Designing a minibinder for an Actinomycetota monooxygenase

The surface that the binder covers on this monooxygenase from Actinomycetota is formed by helices and the loops beside them. It is rich in alanine and other nonpolar residues, with a histidine among them and several acidic side chains nearby. The binder is a 63-residue protein that lays two helices against it.

Target sequence: MYVRLVTFGITVPEEAYAAHAEAVAPAFADWPGLLGKWWLADADRGTYGGVYLFTDRAAADRSRDTDTFRAMTDSPALTGITVREFDVLAAPTAVTAPDLVAVAR

Starting binder sequence: SKKLEAENKAMFDFLFHFAGFVARDFEKQGASKAKVKKFVTGALKLFGRYYEDVVVPRRKAAQ

Computed backbone of the complex, before any changes:
Amino acid sequence: MYVRLVTFGITVPEEAYAAHAEAVAPAFADWPGLLGKWWLADADRGTYGGVYLFTDRAAADRSRDTDTFRAMTDSPALTGITVREFDVLAAPTAVTAPDLVAVAR
Amino acid sequence: SKKLEAENKAMFDFLFHFAGFVARDFEKQGASKAKVKKFVTGALKLFGRYYEDVVVPRRKAAQ
Repeated sequence: MYVRLVTFGITVPEEAYAAHAEAVAPAFADWPGLLGKWWLADADRGTYGGVYLFTDRAAADRSRDTDTFRAMTDSPALTGITVREFDVLAAPTAVTAPDLVAVAR
Repeated sequence: SKKLEAENKAMFDFLFHFAGFVARDFEKQGASKAKVKKFVTGALKLFGRYYEDVVVPRRKAAQ
């Protein structure tokens, strides 16, 4: 399992970002190698983002080489984009999220 | 107002450009034309809802 954390600000209204997120979420549900995505909001600070759970690093790497990822990094609507990626520590994660570990098998 | 119209343009540019890139990636990954059309149709429906629920009322309030 492999995790991507993305955070950013927005230059569009919150309702426009919500419309975007709802519109494109079905594509992420069908994204190859993506087990799940949490859509993040901190409206008080104007910070948004996503947590992505991939089957493996190769799936995460393939998703970086896409027009969708490039559109995110190039969009004038998204500011201060931060991307961090992590391996998942299997043993402790199996204790606290056994269902996620079972699905990823 | 001029500020309001600039915000609406930036928002629609964001919505349409992003959905277009997602649709293109679907095609590159081997998605059928029917699946891509379903995605695009769904996105356009949601953008129309935003127009009716947010853009139109904001223009009326700004008059």

All structures here are models, and every effect on binding is a computed estimate that no experiment has tested. Each step makes one or two replacements in the baseline, meaning the best binder so far, and is compared with it.

Q: What does D25N, in the binder's first helix, do to the starting design?

A: Computed binding goes down, so Asp25 stays. This binder aspartate lies against target Thr66 and Asp67 and hydrogen bonds to the backbone of Asp67 and Thr68, as well as to the Thr68 side chain. The variant cannot be placed reliably, so its contacts are unknown. A carboxylate probably accepts these bonds better than an amide does, enough to offset the like charge of target Asp67.

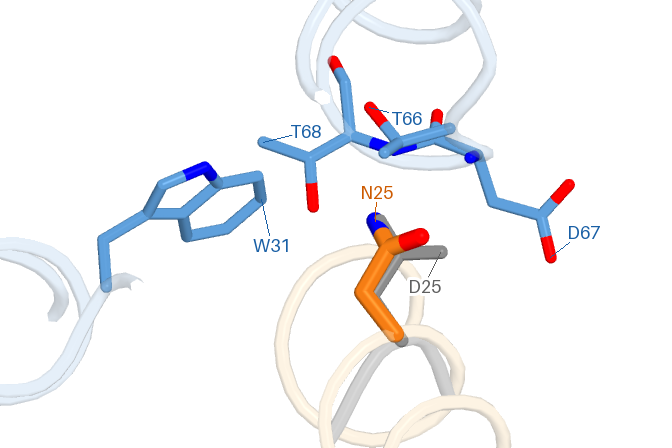
D25N is laid onto the earlier design's pose, with the old side chain gray, the new one orange and target Trp31, Thr66, Asp67 and Thr68 blue. Dashes in these pictures mark polar contacts in a single prediction; a bond that most other predictions lack is treated as absent in the text.

Q: How does Q29L+R49Y, with one replacement in each helix, fare?

A: Predicted affinity decreases, and neither replacement is kept. Binder Gln29 rests on target Pro32, while binder Arg49 only grazes target Glu22. Modelling gives no dependable arrangement for the variant. Losing a positive charge near an acidic surface may matter, but the two effects cannot be separated.

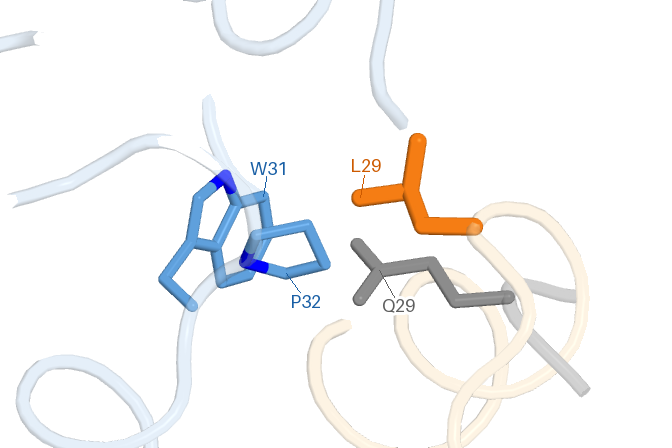
Q29L is shown beside target Trp31 and Pro32.

Q: What happens with F39V in the second helix?

A: It is predicted to be harmful, and the baseline is unchanged. Binder Phe39 covers target Val24 and Ala27. Where the variant sits is uncertain, but valine is plausibly too short to reach these small nonpolar side chains.

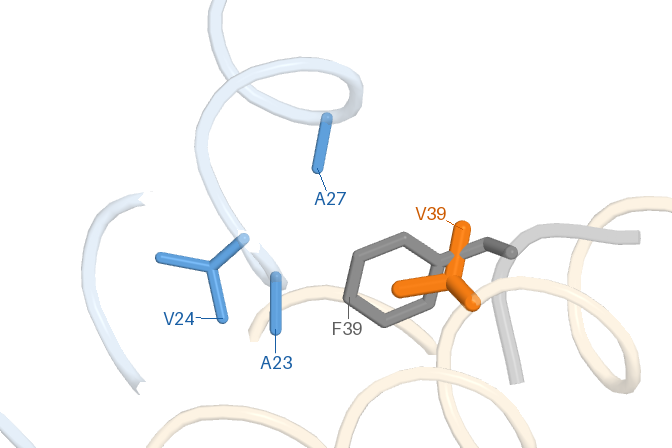
F39V is shown with target Ala23, Val24 and Ala27.

Q: What follows from F26M in the first helix?

A: Computed binding goes up sharply, and this variant becomes the baseline. Both the old phenylalanine and the new methionine lie against target Ala27, so the contacts alone do not explain the gain. A slim, flexible side chain may fit this space with less strain than a rigid ring.

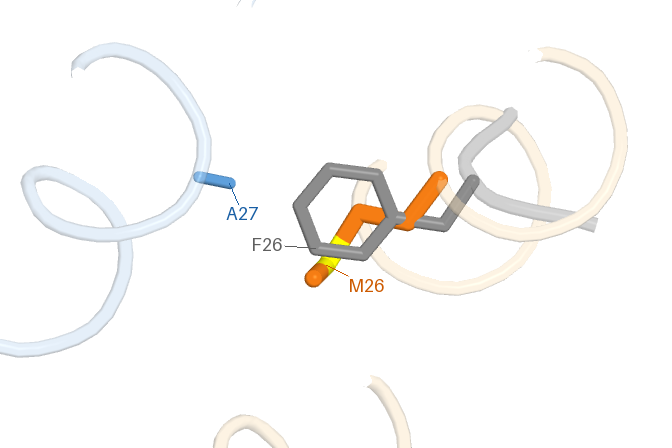
F26M is shown next to target Ala27.

Q: With Met26 in place, what does V22E in the first helix do?

A: Predicted affinity decreases greatly, so Val22 is retained. The valine sits against target Val24 and Thr68. Glutamate touches these and reaches target Ala27 and Phe28, while binder Phe18 picks up target Ser75. The likely cost is burial of a charge in largely nonpolar surroundings, which extra contact does not repay.

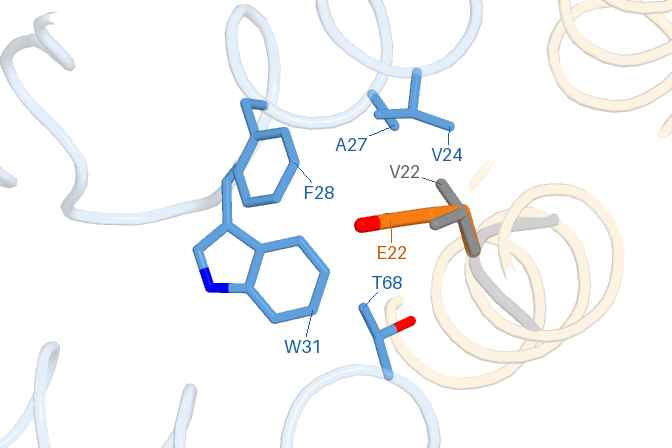
V22E is shown among target Val24, Ala27, Phe28, Trp31 and Thr68.

Q: How does the design respond to F47L in the second helix?

A: Computed binding goes down steeply, and Phe47 stays. Its ring meets target Ala23, whereas leucine makes no lasting contact with the target. Binder Met11 also loses target Val12, and binder Val54 loses target Glu15. These distant losses suggest that the ring helps seat both helices.

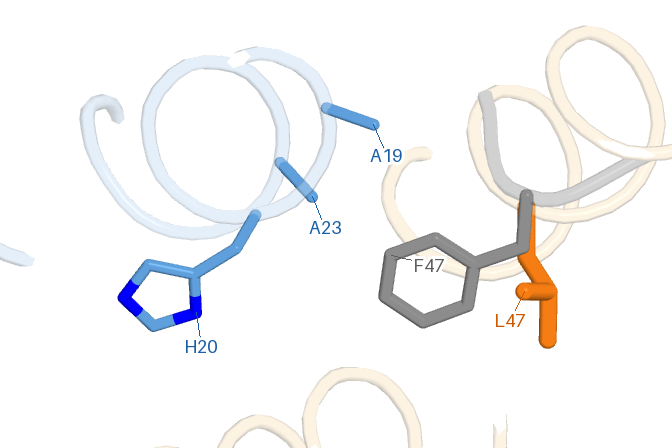
F47L is shown with target Ala19, His20 and Ala23.

Q: What about L46T, one position earlier?

A: Predicted affinity increases, and Thr46 joins the baseline. Leucine contacts target Glu22 and Ala23, and threonine keeps these while adding Ala19. Salt bridges also form from binder Arg49 to target Glu22 and from binder Arg58 to target Glu15. The smaller side chain may let the second helix settle closer.

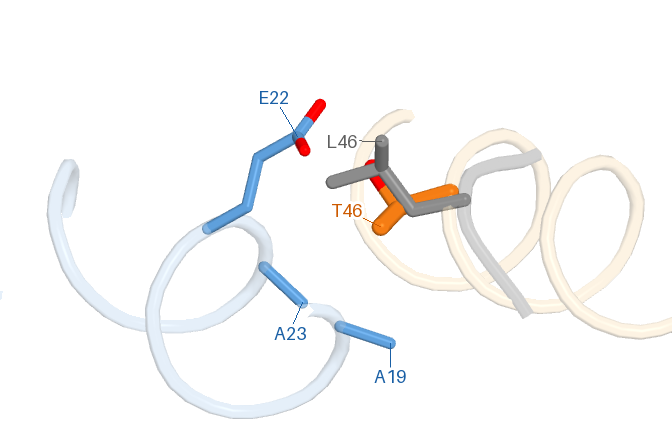
L46T is shown against target Ala19, Glu22 and Ala23.

Q: What does T46Y do at the same position?

A: It is predicted to be very harmful, so threonine is carried forward. Tyrosine still touches target Glu22 and Ala23 but gives up Ala19. Threonine outranks both larger residues, which suggests there is little room where these helices meet.

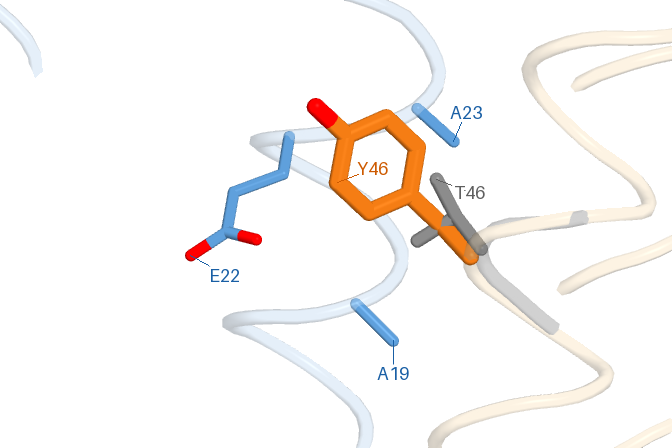
T46Y is shown against target Ala19, Glu22 and Ala23.

Q: Back in the first helix, how does F14V compare?

A: Computed binding goes down, and Phe14 remains. The ring spans target Val12, Tyr17, His20 and Ala77. Valine keeps only Val12 and His20, adding a backbone hydrogen bond with the latter, and binder Leu15 loses target Ala19 and His20. Binder Ala10 gains target Pro76 and Ala77, and binder Asp13 hydrogen bonds to target Ser75, but these apparently cannot make up for the lost nonpolar packing.

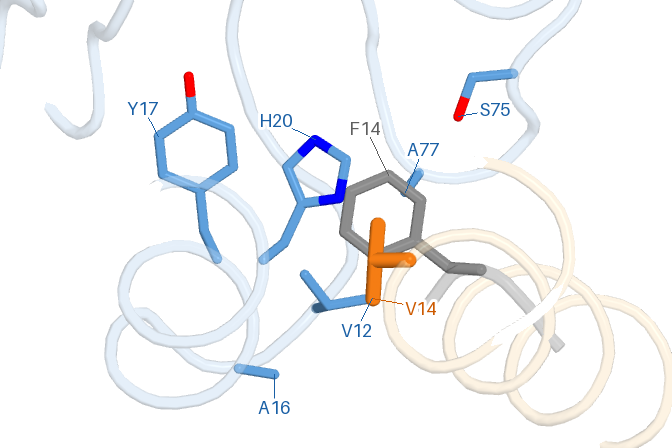
F14V is shown with target Val12, Ala16, Tyr17, His20, Ser75 and Ala77.

Q: What is the effect of L15F next door?

A: There is a large decrease in predicted affinity, and Leu15 is kept. Leucine lies across target Ala19 and His20, while phenylalanine holds only His20. Binder Val22 also parts from target Val24, so the bulkier ring may wedge the first helix away from the surface.

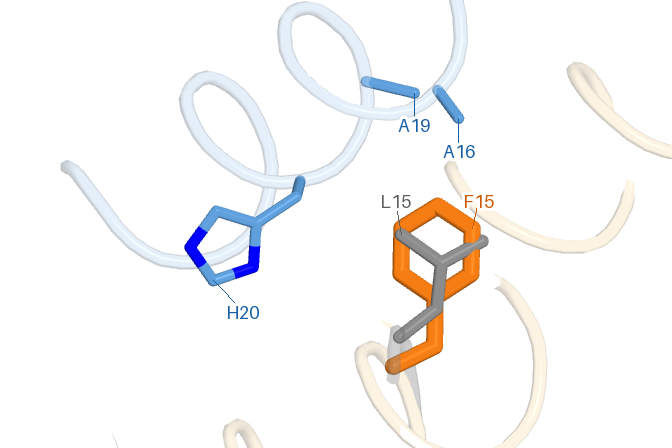
L15F is shown beside target Ala16, Ala19 and His20.

Q: What does V54K+R58K do near the binder's C-terminus?

A: The pair is predicted to be harmful and is dropped. Lys54 touches target Glu15 as valine does, but Lys58 has no steady contact in place of arginine's salt bridge to that glutamate. The lost bridge may contribute, though neither replacement is tested alone.

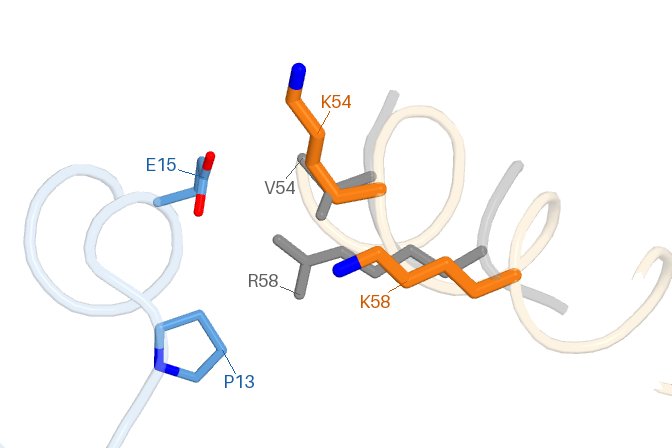
V54K+R58K is shown with target Pro13 and Glu15.

Q: How does M11A+F18M in the first helix turn out?

A: Computed binding goes up, and both replacements enter the baseline. Binder Met11 lies against target Val12, Pro13 and Ala16, which alanine merely brushes. Binder Met18 keeps the ring's contacts with target His20, Ala71 and Met72. Elsewhere, binder Glu7 gains target Pro13 and binder Phe14 gains target Leu78. Less bulk may let the helix fit more snugly, but the credit belongs to the pair.

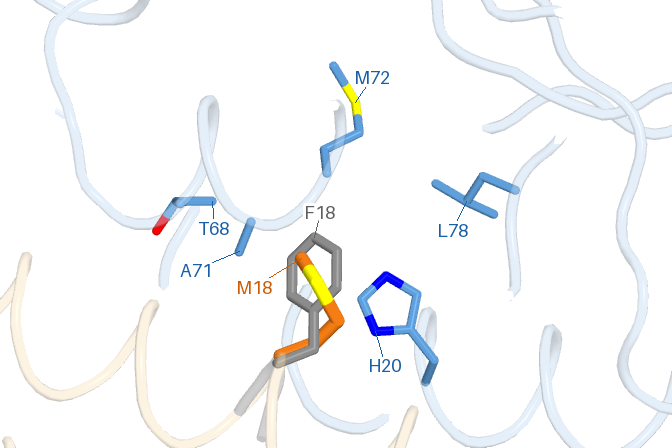
F18M is shown among target His20, Thr68, Ala71, Met72 and Leu78.

Q: What comes of F14Q+K28N, also in the first helix?

A: Predicted affinity decreases sharply, and the baseline stands. Binder Gln14 touches target Pro76 and Ala77, abandoning the ring's contacts with Val12, Tyr17, His20 and Leu78. Binder Asn28 hardly reaches target Asp67, with which lysine forms a salt bridge. Contacts at binder Glu7, Ala11 and Leu15 also shift. A polar amide probably suits the ring's nonpolar site poorly, in keeping with the loss seen for F14V, although this step cannot apportion the cost.

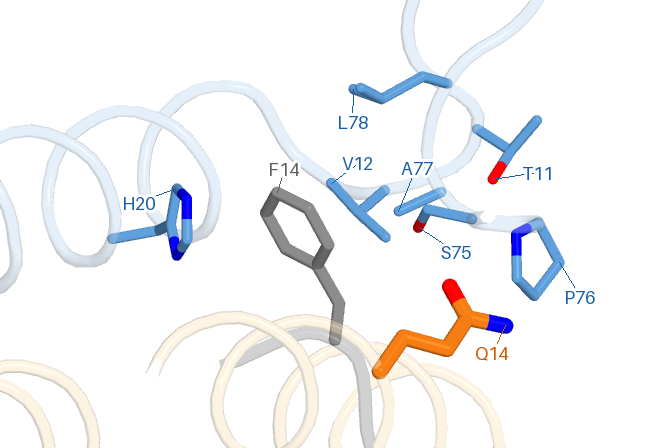
F14Q is shown with target Thr11, Val12, His20, Ser75, Pro76, Ala77 and Leu78.

Q: What does D25W do toward the end of the first helix?

A: Computed binding goes down, so Asp25 is kept again. Tryptophan leans on target Ala27, Trp31 and Thr66 but lacks aspartate's hydrogen bonds to target Asp67 and Thr68. Binder Arg24 loses its salt bridge to target Asp67, and binder Gln29 leaves target Pro32. Together with D25N, this suggests a site suited to a small, charged hydrogen bond acceptor.

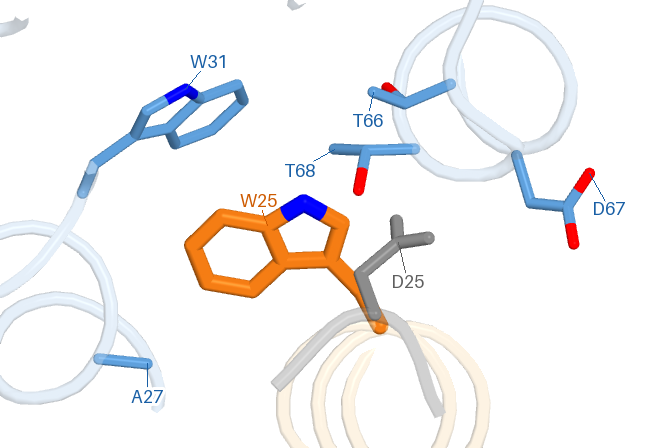
D25W is shown with target Ala27, Trp31, Thr66, Asp67 and Thr68.

Q: What happens when K28E reverses a charge about one turn further along?

A: It is predicted to be harmless, with computed binding about the same, and the baseline keeps Lys28. A salt bridge to target Asp67 gives way to like charges lying close together, so the contacts do not account for the result. Water may screen this pair enough that it matters little.

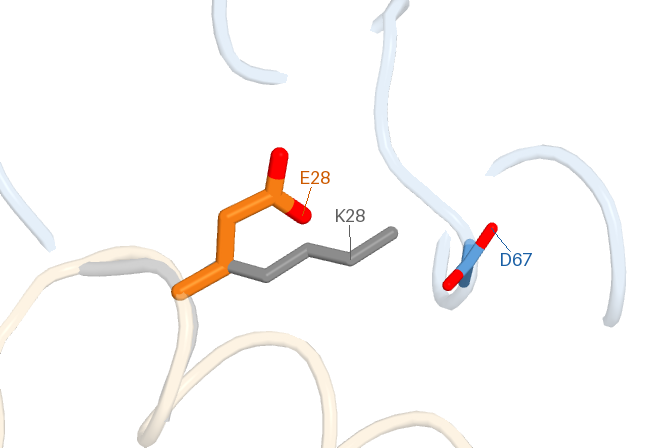
K28E is shown next to target Asp67.

Q: How does M18L+F39N, which changes both helices, compare?

A: Predicted affinity decreases, and neither replacement is adopted. Binder Leu18 keeps target His20 and Ala71 but loses Met72. Binder Asn39 only skims target Ala23, Pro26 and Ala27, whereas phenylalanine covers Val24 and Ala27. New backbone hydrogen bonds link binder Phe21 and Val22 to target Thr68, yet the lost nonpolar contact seems to outweigh them. Either replacement, or both, could be responsible.

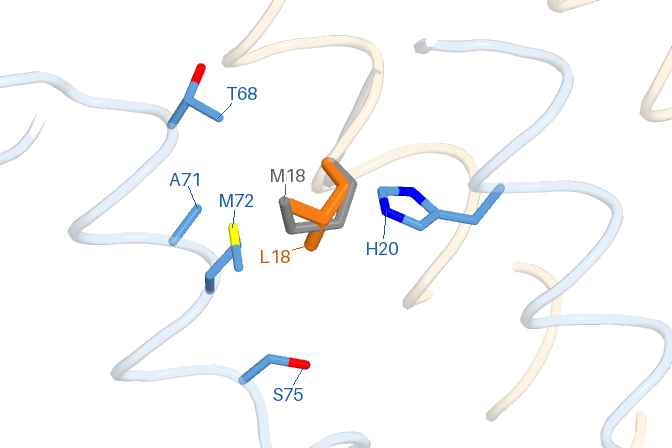
M18L is shown among target His20, Thr68, Ala71, Met72 and Ser75.

The best design overall carries M11A+F18M+F26M+L46T. Its predicted affinity is far higher than that of the start, and its interface is modelled with confidence.

Final binder sequence: SKKLEAENKAAFDFLFHMAGFVARDMEKQGASKAKVKKFVTGALKTFGRYYEDVVVPRRKAAQ

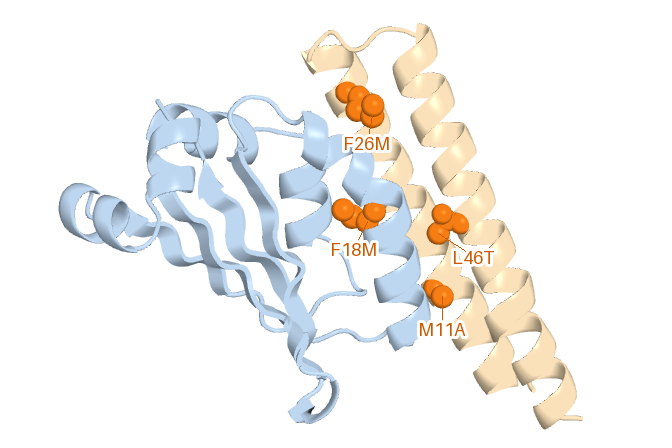
The whole final complex is shown with the target pale blue, the binder pale orange and the side chains that differ from the start as orange spheres.

Against this target, the predictions favor a nonpolar binder face with carefully matched side chain sizes. They prefer phenylalanine at binder position 14, beside target Val12, Tyr17 and His20, and at positions 39 and 47, over target Ala23, Val24 and Ala27. They favor leucine at binder position 15, valine at 22, flexible methionine at 26 and compact threonine at 46. Alanine at 11 and methionine at 18 are supported as a pair.

Among polar contacts, the predictions favor binder Asp25 hydrogen bonding to target Asp67 and Thr68. Binder arginines near the target's acidic residues may help, though none is tested alone, while the charge at binder position 28 appears to matter little. The changes to avoid are a buried charge at binder position 22, aromatic bulk at 15, 25, 26 or 46, a neutral amide at 25, and smaller or polar side chains in place of the rings at 14, 39 and 47.